The surface covered by the binder was a face of β-strands and their adjoining loops, where aromatic and aliphatic side chains lay among lysines and arginines. It belonged to a secretion system C-terminal sorting domain-containing protein from Salinivirga cyanobacteriivorans, and the binder was a nanobody (VHH) of 122 residues. All structures and binding effects described here were predicted, and none was measured.

Target sequence: MKGKIAVNPATSVPSEPTFDFTIYPNPAPRGYVTVAVPHTDGQNKVLKLYNALGQIMRTETFSSEAITVNTGLSAGAYFITVRSGEFMRSRKLEIFR

Starting binder sequence: QVQLQESGGGLVQAGGSLRLSCAVSGSFARILLTDWYRQAPGKQRELVASLEIDGDTNYADSVKGRFTITRDNAKNTVYLQMNSLKPEDTAVYYCHAFILVDLATEEFYEYWGQGTQVTVSS

Predicted structure:
Amino acid sequence: MKGKIAVNPATSVPSEPTFDFTIYPNPAPRGYVTVAVPHTDGQNKVLKLYNALGQIMRTETFSSEAITVNTGLSAGAYFITVRSGEFMRSRKLEIFR
Amino acid sequence: QVQLQESGGGLVQAGGSLRLSCAVSGSFARILLTDWYRQAPGKQRELVASLEIDGDTNYADSVKGRFTITRDNAKNTVYLQMNSLKPEDTAVYYCHAFILVDLATEEFYEYWGQGTQVTVSS
């Protein structure tokens, strides 16, 4: 019986954050990705793109609900942060080829 | 295997202070980006503070000037210093991070801690 680690279901899985964005395509082929931040038209947003070692590769500002970025990056794993005012979210980007 | 473990929560009177810690364990683990979120009963989870790799910080308006996020790379630990606490700060606080787990393959993953309860009494 019971070598079981106790799990608190109500506290073990946080709900989704209210601020979010999508990246497509993801995985991305060469060149371009689109980052969509629904319901944020007119809000000033800052996008940062990092490589797996934490070096910043791109910074973009935009106010539309979406931005298309020519990454110019080699294949690998990256992550993107998007900030809008006090809100921020981070997501993984995979680039192939 | 990499894990995040929050600590430092508890019961505190309004106006008091707590420091939350988020310790990252594993044979190799490098914190790339880290945040604190909180969730009060019946509310959606909200971002409290973020610390990007370049040192840039972001805070929810409700905590600006009272909370400070920091990182100790030698201890692989992230802190949230919470001053001038209010009953409205009562929530479960979650550490969140992207962590590099293998330098040679450049593998990194997203991790969430299990949460630590903060209760601020009036």
């Amino acid at each position: 019986m019971k070598g079981k680690i106790a799990v608190n279901p109500a506290t073990s899985v946080p709900s989704e954050p209210t601020f979010d964005f999508t990246i497509y395509p993801n995985p991305a082929p060469r060149g371009y990705v689109t980052v969509a931040v629904p319901h944020t038209d007119g809000q000033n947003k800052v996008l940062k793109l990092y490589n797996a070692l934490g070096q910043i590769m791109r910074t973009e500002t935009f106010s539309s609900e979406a931005i298309t970025v020519n990454t110019g990056l080699s294949a690998g794993a990256y992550f993107i942060t998007v900030r809008s005012g006090e809100f921020m979210r981070s997501r993984k980007l995979e680039i192939f080829r | 295997q990499v894990q995040l473990q929050e600590s430092g929560g508890g019961l505190v009177q309004a106006g008091g202070s707590l420091r939350l810690s988020c310790a990252v364990s594993g044979s190799f683990a490098r914190i790339l980006l880290t945040d604190w979120y909180r969730q009060a009963p019946g509310k959606q989870r909200e971002l409290v503070a973020s610390l990007e790799i370049d040192g840039d910080t972001n805070y929810a308006d409700s905590v600006k000037g009272r909370f400070t996020i920091t990182r100790d790379n030698a201890k692989n630990t992230v802190y949230l210093q919470m001053n001038s606490l209010k009953p409205e700060d009562t929530a479960v606080y979650y550490c969140h991070a992207f962590i590099l787990v293998d330098l040679a393959t450049e593998e990194f993953y997203e991790y969430w801690g299990q949460g630590t309860q903060v209760t601020v009494s009036s």

Residues were numbered sequentially along each chain, without an antibody numbering scheme. Every edit was to the binder, and each design was made from, and compared with, the best design so far.

The edit I53D placed a carboxylate in CDR2, where the isoleucine had rested against target Y50, G54 and F79. It was likely a setback for predicted binding, and the starting design was retained. The variant could not be placed reliably on the target, so its contacts were unknown. A charged group was probably costly to strip of water beside these aromatic rings.

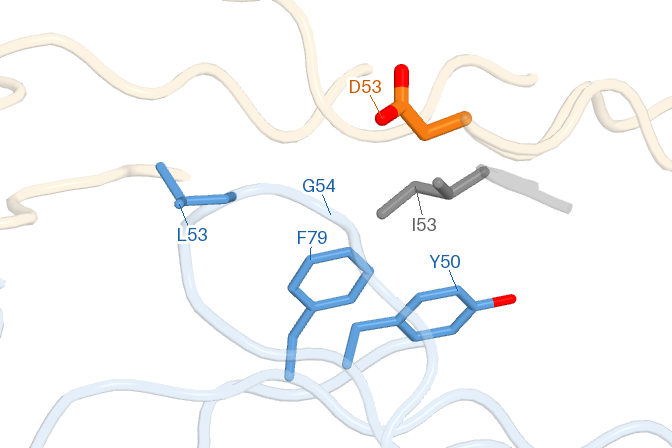
Binder edit I53D, with the old side chain in gray, the new one in orange, and target Y50, L53, G54 and F79 in blue. Dashes in these pictures mark polar contacts in a single prediction; the text follows the consensus of the predictions, so the two can differ.

E52N+D56Q+F108Y removed two CDR2 charges and added a hydroxyl in CDR3. Binder E52 had formed a salt bridge with target K48 and hydrogen bonds to Y50 and T81, while binder D56 had paired with target K48 and R83. Binder F108 had lain against target A52, A77, Y78, F79 and K92, with a backbone hydrogen bond to K92. The combination seemed to leave predicted affinity far lower, and it was dropped. No dependable binding geometry emerged. Lost charge pairing was a plausible cause, although this design could not separate the edits.

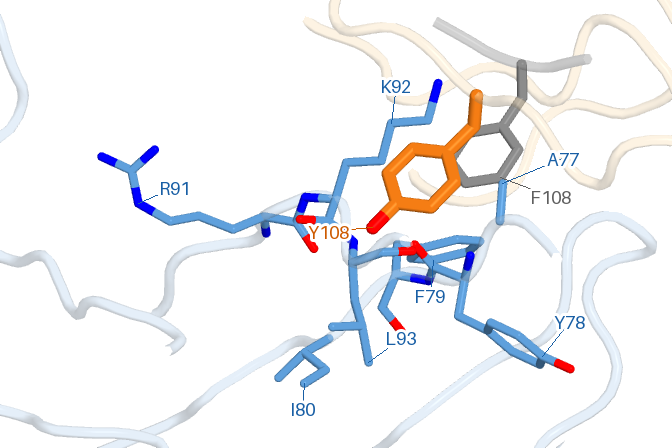
F108Y, with the variant laid onto the earlier design's pose, beside target A77, Y78, F79 and K92.

L32Y introduced an aromatic ring in CDR1, where the leucine had touched only target F79. Modelled target engagement improved, and this became the best design so far. The tyrosine spread across target Y50, N51, A52, G54 and F79 and hydrogen-bonded to the backbone of N51, A52 and G54. The binder shifted, bringing its R30 to target A52 and L53 and its L33 to target M88, while framework Y37, Q39 and Q44 let go of target P17, S15 and T18, respectively. The larger side chain probably filled space along the target loop that leucine had left open.

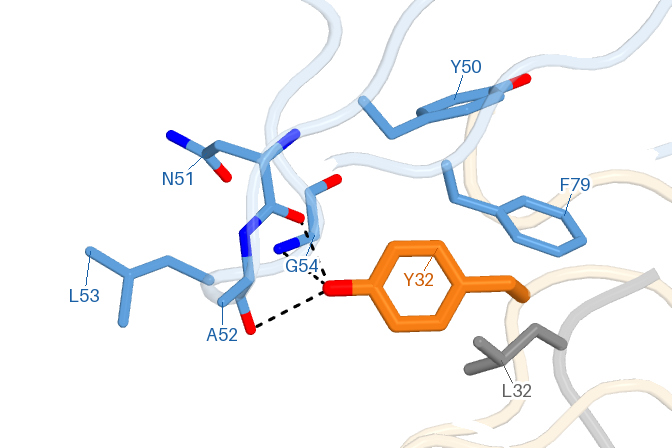
L32Y beside target Y50, N51, A52, L53, G54 and F79.

R30W replaced the CDR1 arginine that now hydrogen-bonded to the backbone of target A52 and leaned on target L53. In the predictions it was likely a large setback, and it was not kept. Tryptophan still touched target L53 but made no hydrogen bond. Binder Y32 also lost its packing against target N51, though binder F98 gained contact with target S90. The exposed loop backbone apparently suited a flexible hydrogen-bond donor better than a bulky ring.

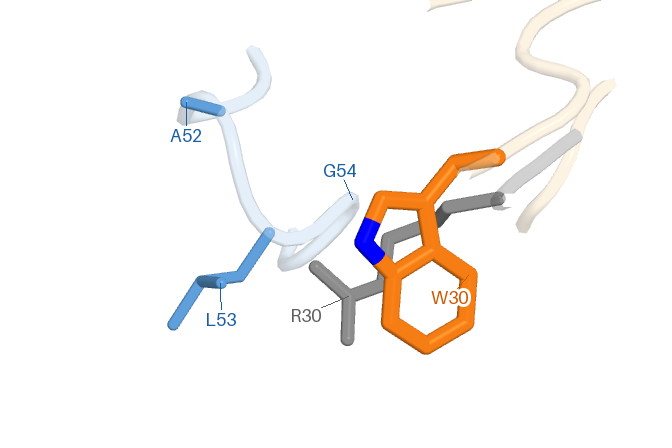
R30W beside target A52, L53 and G54.

D54W altered a CDR2 aspartate that had formed a salt bridge with target K48 and had both touched and hydrogen-bonded to target Y50. It appeared to leave computed affinity much lower, so the aspartate stayed. The complex was too uncertain for contacts to be assigned. Tryptophan could not balance the lysine's charge, and its bulk may have added to the cost.

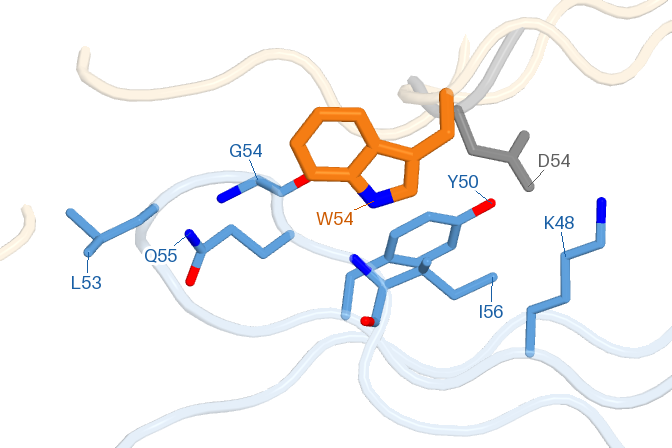
D54W, with the variant laid onto the earlier design's pose, near target K48, Y50, Q55 and I56.

N58K added a positive charge in CDR2, where the asparagine had lain against target R83 and hydrogen-bonded to the backbone of target G85. Predicted engagement was reduced relative to the best design so far, and the edit was set aside. Lysine kept the backbone bond but no longer touched the arginine, which suggested repulsion between like charges. New contacts elsewhere, including those of binder R45 and W112 with target P14, evidently did not compensate.

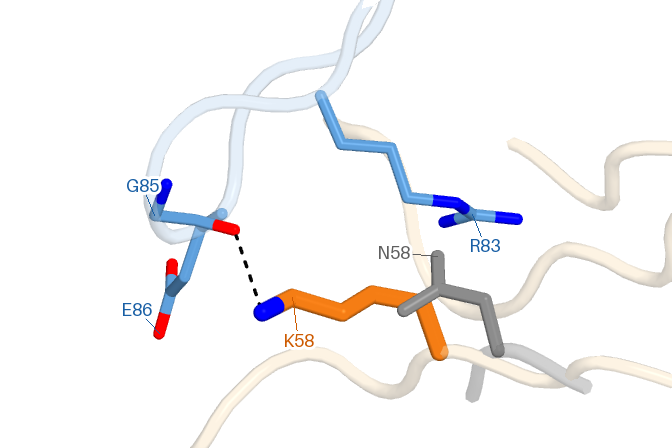
N58K beside target R83, G85 and E86.

E52N was then made alone. The glutamate had paired with target K48, hydrogen-bonded to Y50 and T81, and pressed against T81 and M88. This edit was likely a major setback for modelled binding and was discarded. No trustworthy pose was obtained. A shorter, neutral side chain probably could not reach the same polar partners, and this loss could have been enough to account for the earlier triple design's result.

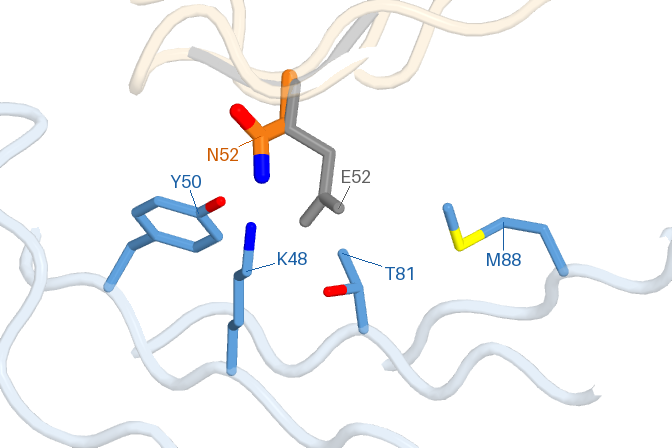
E52N, with the variant laid onto the earlier design's pose, near target K48, Y50, T81 and M88.

D54L exchanged the aspartate that engaged target K48 and Y50 for a nonpolar residue of similar shape. Expected affinity seemed far lower, and the best design so far was unchanged. The binder again found no well-defined position. Because leucine and tryptophan both fared badly, loss of the carboxylate was a better common explanation than size.

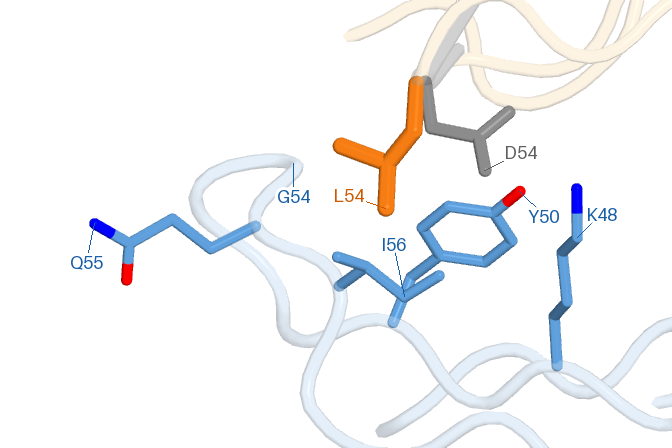
D54L, with the variant laid onto the earlier design's pose, near target K48, Y50, G54 and I56.

D56L made the same substitution at the nearby CDR2 aspartate, which in this pose formed a salt bridge with target K48. Computed engagement was sharply reduced, and the edit was rejected. Leucine lay against target R83 instead. Binder D54 and F98 gained contact with target I56 and S90, respectively, while binder E52 lost its contact with target M88. Nonpolar packing seemed a poor substitute for charge pairing on this basic patch.

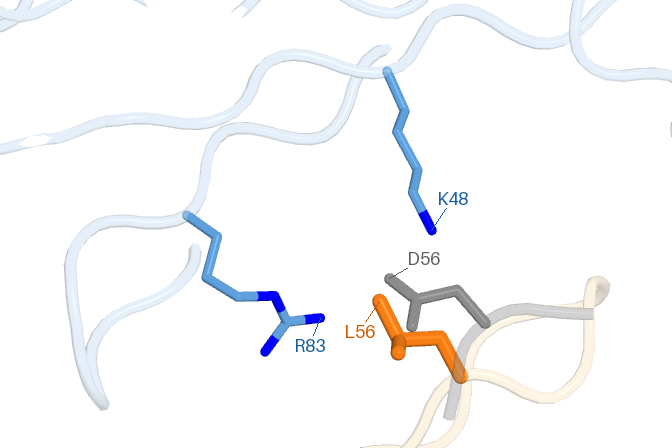
D56L beside target K48 and R83.

Y109H changed a CDR3 tyrosine that had touched K2 and I5 near the target's N terminus. For predicted binding it was likely a wash, and tyrosine was retained. Histidine made no lasting contact with the target, while binder F98 picked up target S90. The tyrosine's contacts therefore probably contributed little.

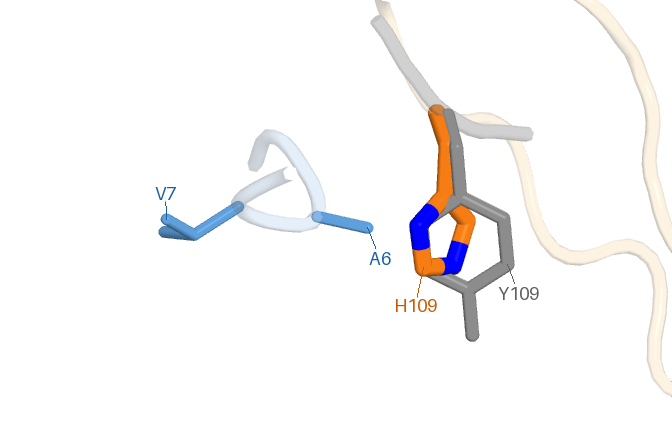
Y109H, with the old binder laid onto the new pose, near target A6 and V7.

L100I moved the branch point of a CDR3 side chain that had rested on target A52. It appeared to leave modelled affinity lower and was not carried forward. Isoleucine still reached target A52, but binder L103 no longer did. Branching closer to the backbone may have disturbed the local shape of CDR3.

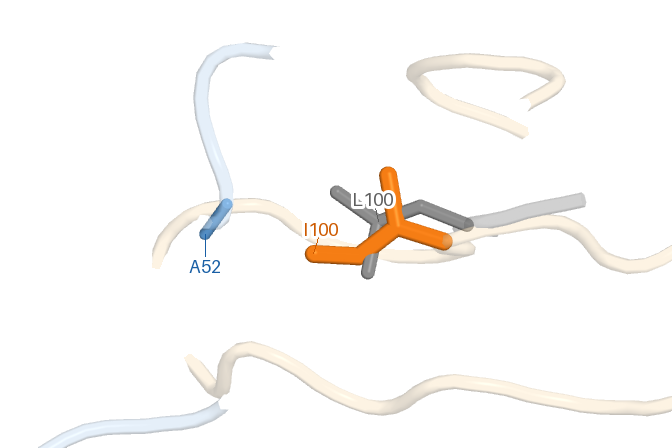
L100I beside target A52.

Y109F removed only the hydroxyl from the tyrosine that had contacted target K2 and I5. Predicted engagement was comparable to that of the best design so far, which stayed in place. Phenylalanine had no persistent target contact, and binder L103 moved off target A52. Together with the histidine variant, this suggested a tolerant position. It also cast doubt on the lost L103 contact as the sole explanation for the L100I result.

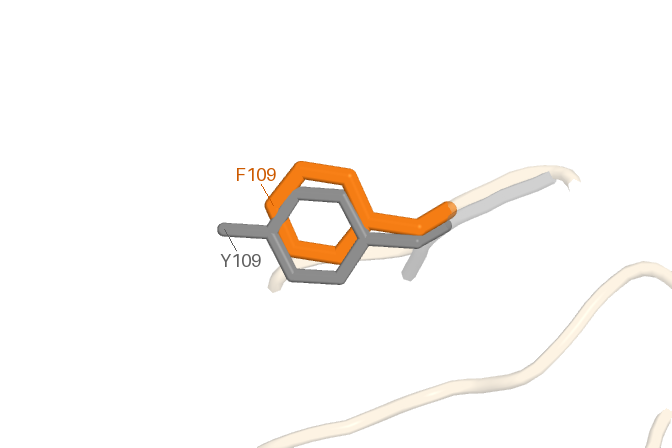
Y109F, with the old binder laid onto the new pose and no target residue close enough to be drawn.

Y32F+F98H+E106S changed CDR1 and CDR3 together. Binder Y32 had covered target Y50, N51, A52, G54 and F79, with hydrogen bonds to the loop backbone. Binder F98 had touched target F79, and binder E106 had touched target A52 and A77 and hydrogen-bonded to the A77 backbone. The combination was likely an improvement in computed binding, and all three edits were carried forward.

In a shifted pose, binder F32 lacked the tyrosine's hydrogen bonds but still covered target Y50, A52, G54 and F79. Binder H98 lay against target R89 and S90 and hydrogen-bonded to the S90 backbone, and the backbone of binder S106 bonded to target K92. Further hydrogen bonds joined binder L4 to target N8 and binder R45 to target P14, while binder L33 moved from target F79 to R89. No single edit could be credited, but the hydroxyl at binder position 32 appeared dispensable in this setting.

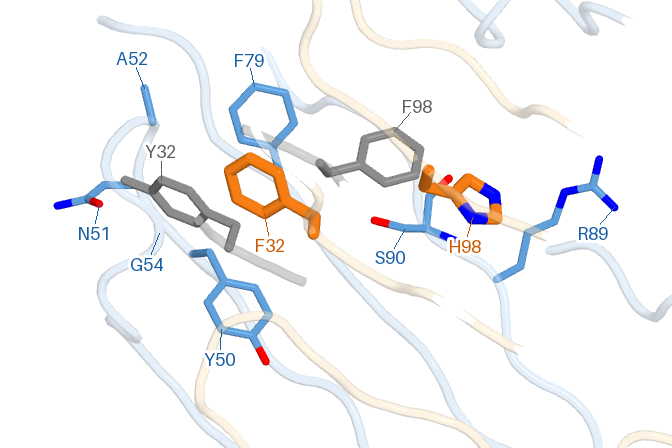
Y32F and F98H among target Y50, N51, A52, G54, F79, R89 and S90.

F32S replaced the ring that covered target Y50, A52, G54 and F79 with a small polar group. It seemed to leave predicted affinity far lower, and phenylalanine was kept. Serine reached only target F79, and the binder shifted, losing the hydrogen bonds from its R30 to target A52 and from its L4 to target N8. As the comparison of leucine with tyrosine had suggested, a broad aromatic surface probably seated CDR1 against the loop.

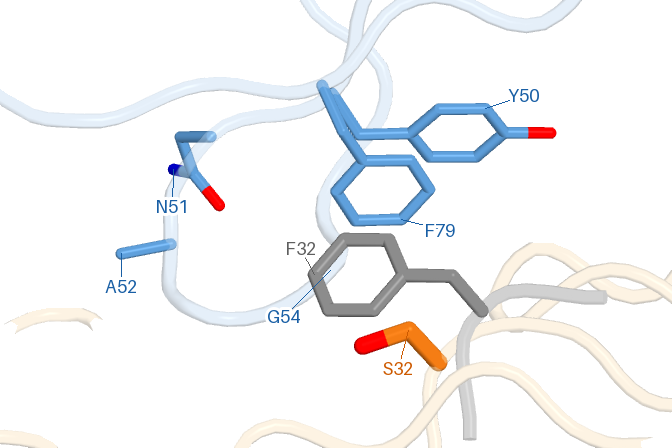
F32S beside target Y50, N51, A52, G54 and F79.

I53L substituted an isomer for the CDR2 isoleucine that now touched target Y50 and G54. Modelled engagement was reduced, and the edit was dropped. Leucine kept the same partners, but binder F32 lost contact with target A52 and G54, and binder L4 lost its bond to target N8. The shape of isoleucine may have helped the neighboring ring fit the same loop.

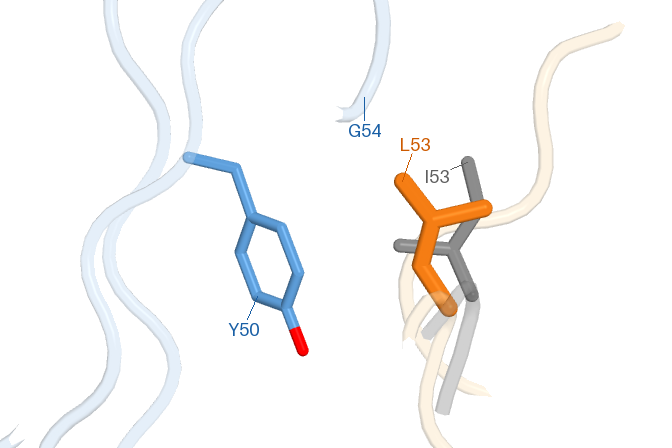
Binder edit I53L beside target Y50 and G54.

I53N put a polar amide in place of that isoleucine against target Y50 and G54. It was likely a severe setback for predicted binding and was not retained. Asparagine touched target Y50 and hydrogen-bonded to the G54 backbone. The pose moved, with binder R30 and H98 gaining hydrogen bonds and binder L4 and R45 losing theirs. Taken with aspartate and leucine, this implied that both nonpolar character and shape mattered here.

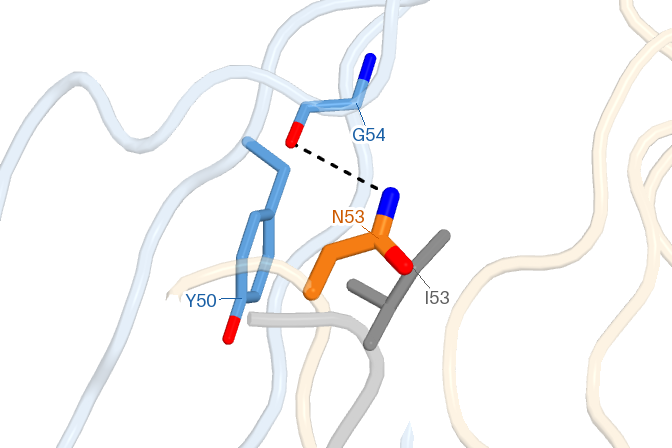
I53N beside target Y50 and G54.

A104S added a hydroxyl to a CDR3 alanine that had no stable contact with the target. It appeared to leave computed affinity higher, and this became the best design so far. Serine made no stable contact either. Elsewhere, binder F32, L33 and E52 gained packing against target N51, F79 and T81, respectively, while binder L33 left target R89 and framework R45 and Y94 lost interactions with target P14. An indirect effect on CDR3 conformation was possible, but the contacts did not clearly explain the gain.

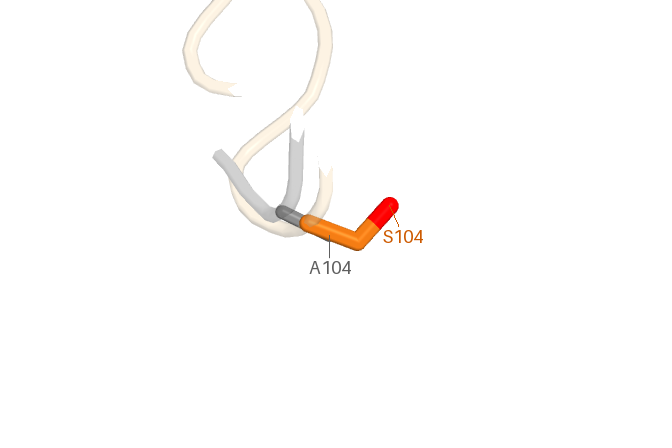
A104S, with no target residue close enough to be drawn.

F108I exchanged the CDR3 ring lying against target F79 and K92 for a branched aliphatic side chain. Predicted engagement was greatly reduced, and phenylalanine stayed. Isoleucine touched the same residues, and binder S106 even gained contact with target A77, so the list of partners did not explain the loss. A flat ring may simply have fitted more closely against the target's phenylalanine and the lysine's hydrocarbon stem.

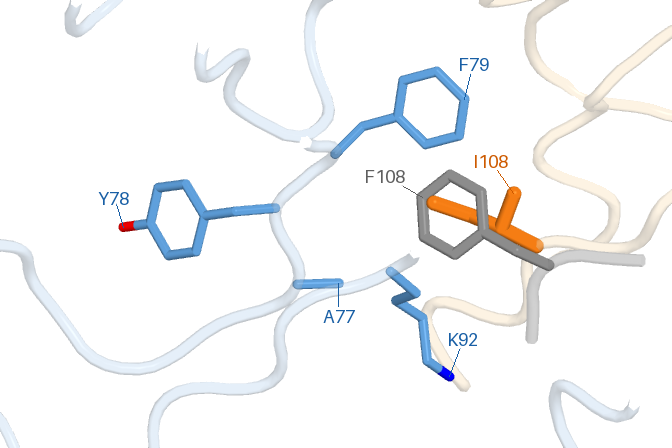
F108I beside target A77, Y78, F79 and K92.

L33M+D56Y+Y111V altered each CDR. Binder L33 had touched target F79 and M88, binder D56 had formed salt bridges with target K48 and R83, and binder Y111 had rested on target A6. The combination was likely a large setback for modelled binding and was discarded. No reliable arrangement of the complex was found. Removing the D56 charge was a reasonable suspect given D56L, but none of these edits was tested alone.

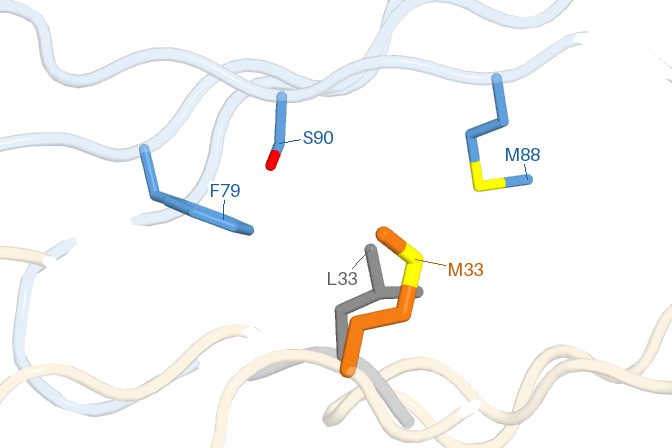
L33M beside target F79, M88 and S90.

The best design overall carried L32F+F98H+A104S+E106S relative to the start, with position 32 having passed through tyrosine. Its predicted binding was far better than that of the starting design, and its interface was modelled with confidence.

Final binder sequence: QVQLQESGGGLVQAGGSLRLSCAVSGSFARIFLTDWYRQAPGKQRELVASLEIDGDTNYADSVKGRFTITRDNAKNTVYLQMNSLKPEDTAVYYCHAHILVDLSTSEFYEYWGQGTQVTVSS

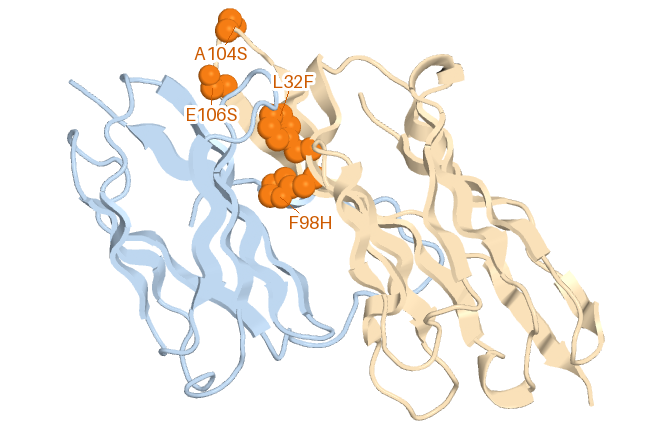
The whole final complex, with the target in pale blue, the binder in pale orange, and side chains that differ from the start as orange spheres.

Taken together, the predictions favored a binder that paired an acidic CDR2 with aromatic packing around target F79. Aspartates at binder positions 54 and 56 met the basic patch of target K48 and R83, and glutamate at binder position 52 reached the hydroxyls of target Y50 and T81. An aromatic ring at binder position 32 covered the target surface from Y50 to G54, flanked by the binder's hydrogen-bonding R30 and nonpolar I53. In CDR3, phenylalanine at 108 and leucine at 100 were each preferred to isoleucine. Binder H98 and S106 were supported only as part of a combination, S104 helped for no evident reason, and position 109 tolerated both rings tried in place of tyrosine. The predictions disfavored removing the CDR2 carboxylates, placing lysine beside target R83, giving up the rings at binder positions 32 or 108, replacing binder R30 with tryptophan, and changing the polarity or branching of binder I53.